Q: What is the target?

A: It is a bacterial glycine cleavage system H protein, paired here with a 67-residue minibinder. Every structure and binding outcome we discuss is computed, not measured.

Q: The target sequence is: MNFPENLRYTKDHEWIRVEGDVAIIGITDFAQHELGDIVYVEVETIGQSLEAGSVFGTVEAVKTVSDLYLPLAGTITELNPNLNNNPELVNSDPYGEGWMVKMKLNNVADVDTLMDAAAYQSLVS

The starting binder is: RFFFSSEYFSKEEVLSFFRYFMRQIPSKEDREEFREFYLERQDRASNKEVARDLEAFFEEIMERLKQ

Structure prediction before any mutation:
Amino acid sequence: MNFPENLRYTKDHEWIRVEGDVAIIGITDFAQHELGDIVYVEVETIGQSLEAGSVFGTVEAVKTVSDLYLPLAGTITELNPNLNNNPELVNSDPYGEGWMVKMKLNNVADVDTLMDAAAYQSLVS
Amino acid sequence: RFFFSSEYFSKEEVLSFFRYFMRQIPSKEDREEFREFYLERQDRASNKEVARDLEAFFEEIMERLKQ
Repeated sequence: MNFPENLRYTKDHEWIRVEGDVAIIGITDFAQHELGDIVYVEVETIGQSLEAGSVFGTVEAVKTVSDLYLPLAGTITELNPNLNNNPELVNSDPYGEGWMVKMKLNNVADVDTLMDAAAYQSLVS
Repeated sequence: RFFFSSEYFSKEEVLSFFRYFMRQIPSKEDREEFREFYLERQDRASNKEVARDLEAFFEEIMERLKQ
């Protein structure tokens, strides 16, 4: 299982990559493995400002549907346009081309409250 | 356009077919119904039969949306 050290993680198996006050969010390699084949990603919250822990979308797999939880407070600005036609990117490249949303963070310092790779690895191992 | 002419039909081809239909169904409730159909059918029929059944059910869903 892959745990990139440049990311922060949540107990709900999302990852976040912070670039200034902008962040990119997806689900972890562990999560996509547990869900199986992803067939649809639905995000209807583009343009909305949400609190940390809010549901911002859903990921639909063959076997189940799971909510997506926002790691940090902010405004969702973009859904990955490639997921409309190629939701399997979430399975094949969860930390790269399988990213789900971009957002503007309300408070970048809040990233320090999230798990690093070692803490997350301990959680799912 | 929705059918394959191959006599052999792989599981990966059925999944791609399923994804193709899923992205065209606008309602979450209808997508859940379609997914449950696929999940129940995939172990009870050949891959070729599943693909035909998926196409038929997709057409039924889309016809309902016209009404």

Where is the site?

A: It spans the target's strand residues V39, Y40, E42, T58, E60, A61, T64 and V65, loop residues D37, I38, V62 and K63, and helical residues N84, P87, E88 and N91. Each round makes one substitution in the binder and compares it with the working design, the best so far.

Q: Does R19K, in helix 1, impair binding?

A: No, predicted binding stays about the same, so the working design stands. Binder R19 hydrogen-bonds to the backbone of target I38 and lies against V39 and E88. Lysine keeps the V39 contact and trades the others for a salt bridge with target D37, which may offset them and the nearby contacts that also go.

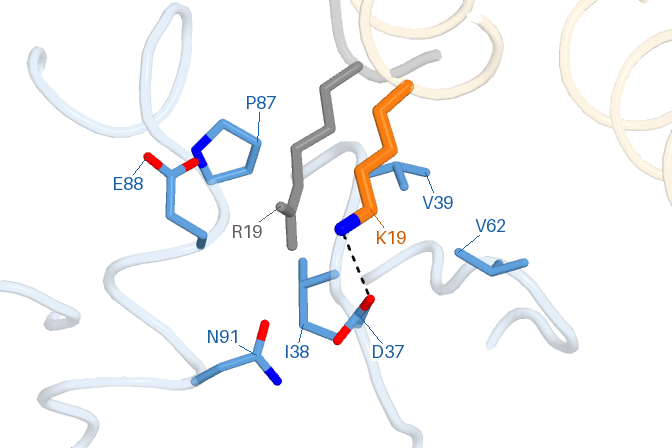
R19K near target D37, I38, V39 and E88, with the old side chain gray, the new one orange and target residues blue. Throughout, dashed lines are the polar contacts of just the one model drawn; the discussion ignores those that don't recur across predictions.

Q: Gain, loss or no change from S16Q, in helix 1?

A: A predicted gain, and S16Q enters the working design. Serine has no lasting contact with the target, while the longer glutamine just brushes target E88. Binder F18 also loses touch with target V62, so the contacts hardly explain the gain. Glutamine's greater preference for helices may contribute.

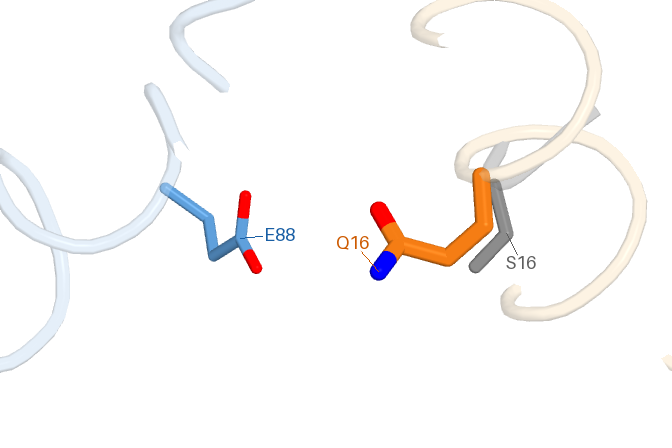
S16Q beside target E88.

Q: Compare R35M, in helix 2, with the working design: which binds more tightly?

A: The working design, by a wide predicted margin. Binder R35 rests against target V62 and hydrogen-bonds to its backbone. With methionine, the binder cannot be placed reliably. Methionine offers length but neither a side-chain hydrogen-bond donor nor a charge, which suggests that arginine's tip matters.

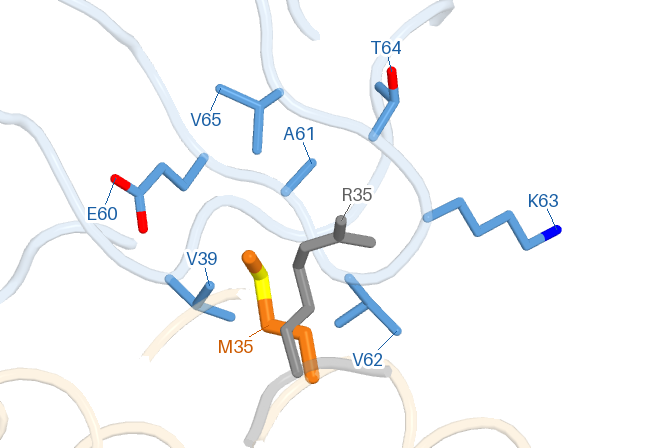
R35M near target E60, V62 and K63.

Q: What's Y38V, also in helix 2, likely to do to binding?

A: Likely diminish it. Binder Y38 lays its ring against target V62, whereas valine makes no stable contact, probably for lack of reach. Binder F18 regains V62 and other contacts shift, apparently without making up the difference.

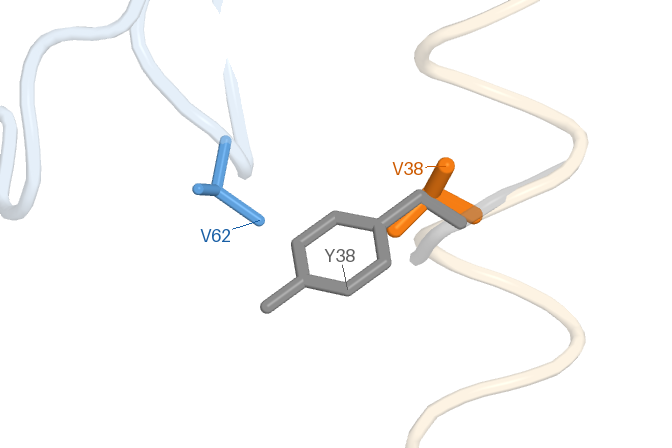
Y38V beside target V62.

Q: Does R31L, in helix 2, impair binding?

A: Yes, severely, in the prediction. Binder R31 lies against target Y40 and forms salt bridges with E42 and E60. Leucine gives no dependable model of the complex, plausibly because it leaves those acidic residues without a positive partner.

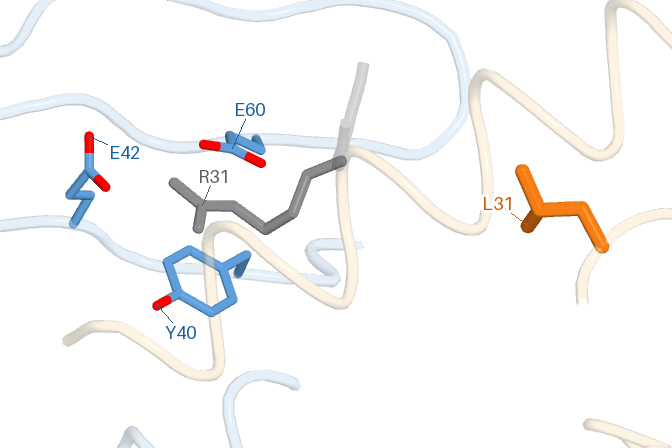
R31L laid onto the earlier design's pose, near target Y40, E42 and E60.

Q: Gain, loss or no change from R31I?

A: A large predicted loss, again with no reliable placement. Isoleucine might suit the ring of target Y40, but like leucine it cannot replace the salt bridges to E42 and E60.

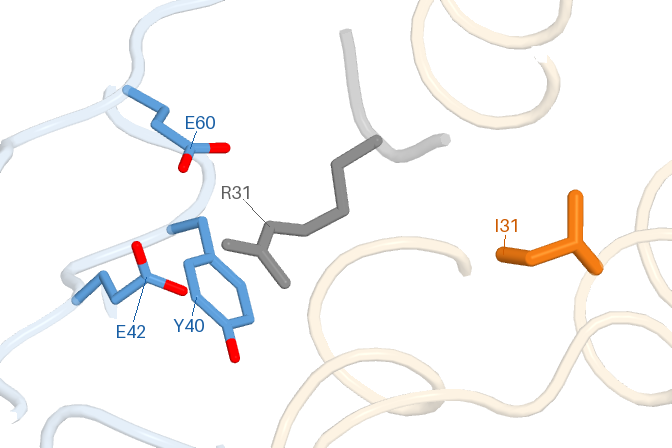
R31I laid onto the earlier design's pose, near target Y40, E42 and E60.

Q: Which binds more tightly, the working design or R23M, in helix 1?

A: The working design is predicted to. Binder R23 touches target N85 and hydrogen-bonds to its backbone and side chain. Methionine keeps the touch but loses the bonds, so it may be retaining bulk without the polar interactions that compensate for it.

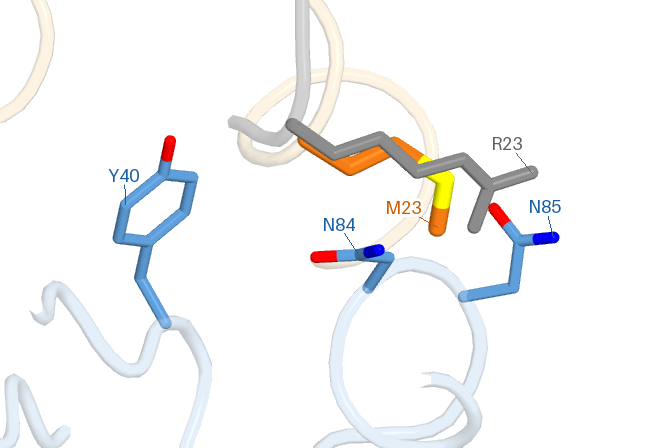
R23M near target Y40, N84 and N85.

Q: What's K28V, in helix 2, likely to do?

A: Likely weaken binding. Binder K28 grazes target E42, T58, E60 and V65, while valine grazes only the glutamates. Such light contacts explain little, but lysine's charge may be useful near this acidic patch, and valine is less suited to a helix.

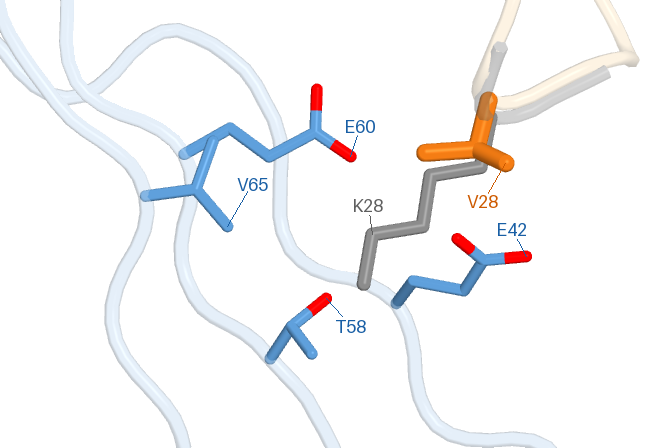
K28V near target E42, T58, E60 and V65.

Q: Does R31K impair binding?

A: Yes, predicted binding falls sharply, and the binder's placement becomes uncertain. Lysine keeps the positive charge, so charge alone seems insufficient. Arginine's broad, flat guanidinium group is probably what lets it bridge target E42 and E60 while lying against Y40.

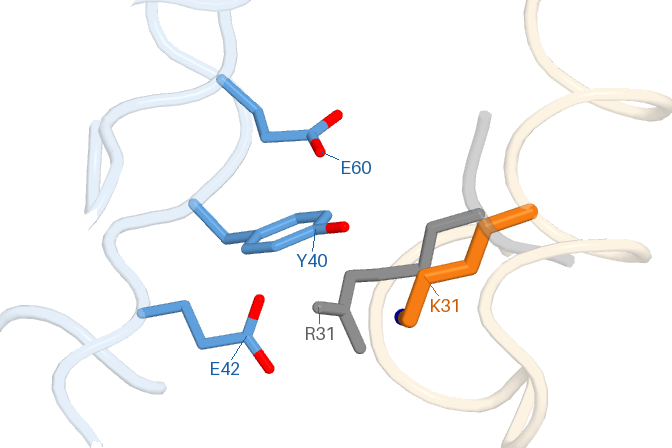
R31K near target Y40, E42 and E60.

Q: Gain, loss or no change from R23A?

A: A predicted gain, so R23A joins S16Q in the working design. Alanine gives up arginine's hydrogen bonds to target N85 and sits against N84 instead. Those bonds therefore look dispensable when the side chain is small, perhaps because a compact, helix-favoring residue fits here more easily than arginine or methionine.

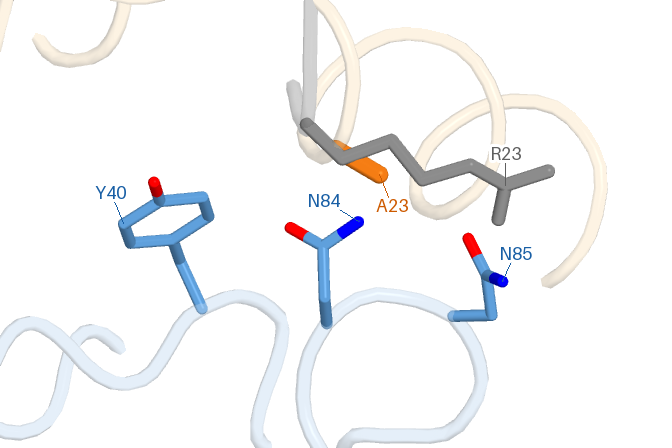
R23A near target Y40, N84 and N85.

Q: Compare R19D with the working design: which binds more tightly?

A: The prediction strongly favors the working design. Binder R19 bonds to the backbone of target I38 and contacts V39, P87 and E88, while aspartate yields no trustworthy arrangement. It is short and brings negative charge near target D37 and E88. Since lysine is tolerated, a long, positive side chain appears to be what counts.

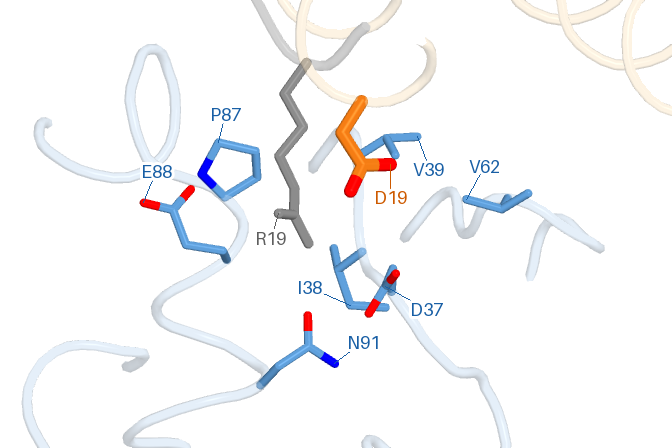
R19D near target D37, I38, V39, P87 and E88.

Q: What's F18D, in helix 1, likely to do?

A: Likely diminish binding greatly. Binder F18 covers target V39, and with aspartate the complex cannot be modelled with confidence. Replacing a hydrophobic ring with a small charged group probably removes that cover and makes the position costly to bury.

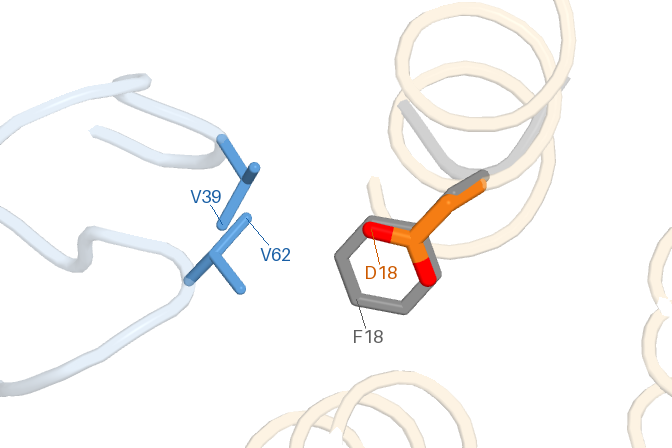
F18D laid onto the earlier design's pose, near target V39 and V62.

Q: Does A23V impair binding?

A: Yes, it is predicted to. Binder A23 touches target N84, and valine reaches N85 and P87 as well. However, binder R19 loses its contact with P87. Despite added contacts here and elsewhere, the branched side chain may crowd this spot or suit the helix less well.

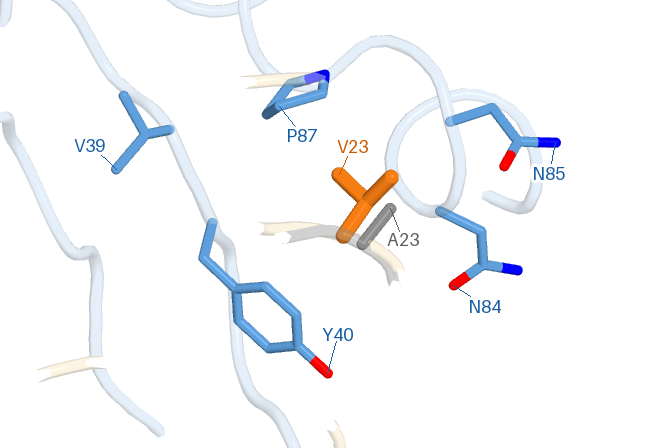
A23V near target N84, N85 and P87.

Q: Gain, loss or no change from L39A, in helix 2?

A: A predicted gain, and the working design now carries S16Q/R23A/L39A. Binder L39 only skims target V62, whereas alanine rests against K63. Binder R35 leaves V62 to lie against target V39 and form a salt bridge with E60, and binder R31 also settles against E60. Removing bulk may let the helix seat its arginines better.

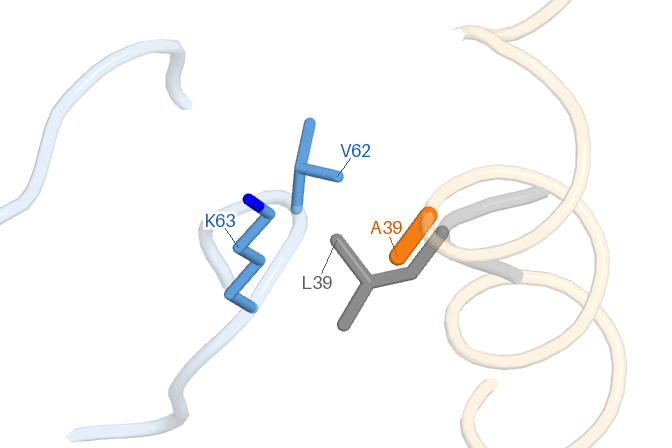
L39A beside target V62 and K63.

Q: Which binds more tightly, the working design or F21M, in helix 1?

A: Neither; they look equivalent in the prediction, so binder F21 stays. Neither side chain holds a contact with the target. Binder K28 gains a salt bridge with target E42, but without evident benefit.

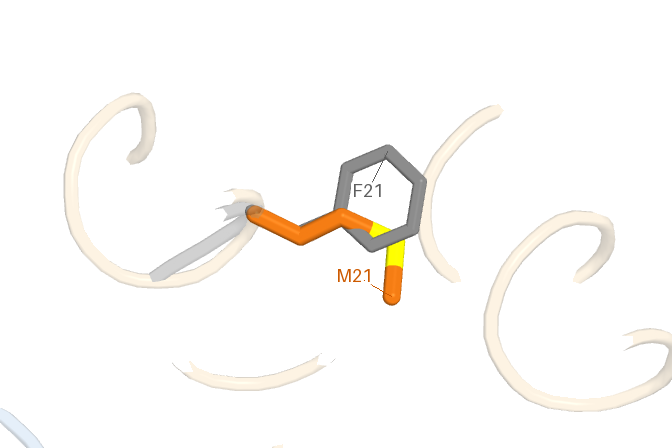
F21M, with no target residue close enough to be drawn.

Q: What's Y38D likely to do?

A: Likely reduce binding sharply. Tyrosine's contact with target V62 dwindles to a graze with aspartate. Binder R35 also loses target V39, and binder A39 loses K63, though binder F18 picks up V62. Together with Y38V, this suggests that the position needs a large side chain with a nonpolar surface.

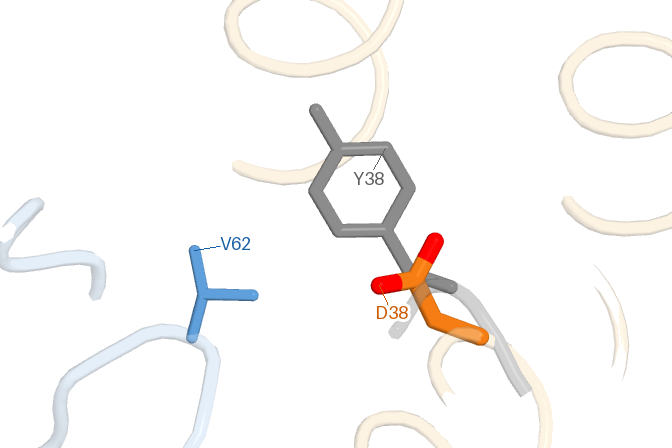
Y38D beside target V62.

Q: Does S27R, in a binder loop, impair binding?

A: No, predicted binding is left intact, and the working design is unchanged. Neither serine nor arginine engages the target steadily, so extra positive charge seems to achieve little without a partner.

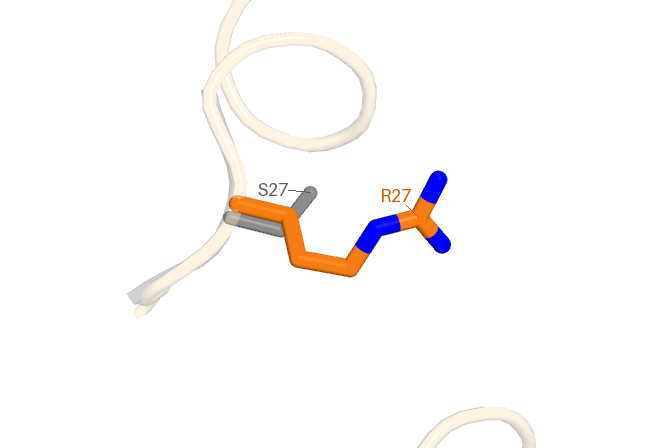
S27R, with no target residue close enough to be drawn.

Q: Which design is best overall?

A: S16Q/R23A/L39A, which has a confidently modelled interface and is predicted to bind far better than the start.

Its sequence is: RFFFSSEYFSKEEVLQFFRYFMAQIPSKEDREEFREFYAERQDRASNKEVARDLEAFFEEIMERLKQ

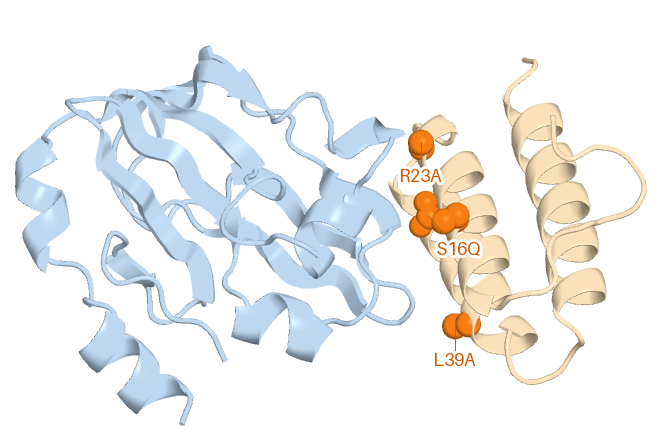
The whole final complex, with the target pale blue, the binder pale orange and side chains that differ from the start as orange spheres.

Q: What does this target want from a binder?

A: The predictions favor positive side chains placed against its acidic residues. Binder position 31 needs arginine, reaching target Y40, E42 and E60, and even lysine is no substitute. Binder R35 also pairs with E60, and K28 is worth keeping nearby. Position 19 accepts arginine or lysine near target D37 and E88.

They also favor hydrophobic cover, with binder F18 and M22 on target V39 and binder Y38 on V62. Binder L15 lies against target D37, though neither it nor M22 is varied. Alanine is preferred at binder positions 23 and 39, and glutamine over serine at 16, while 21 and 27 tolerate the substitutions tried.

The predictions argue against aspartate at binder positions 18, 19 or 38, nonpolar replacements at 28, 31 or 35, a shorter side chain at 38, and added bulk at 23 or 39.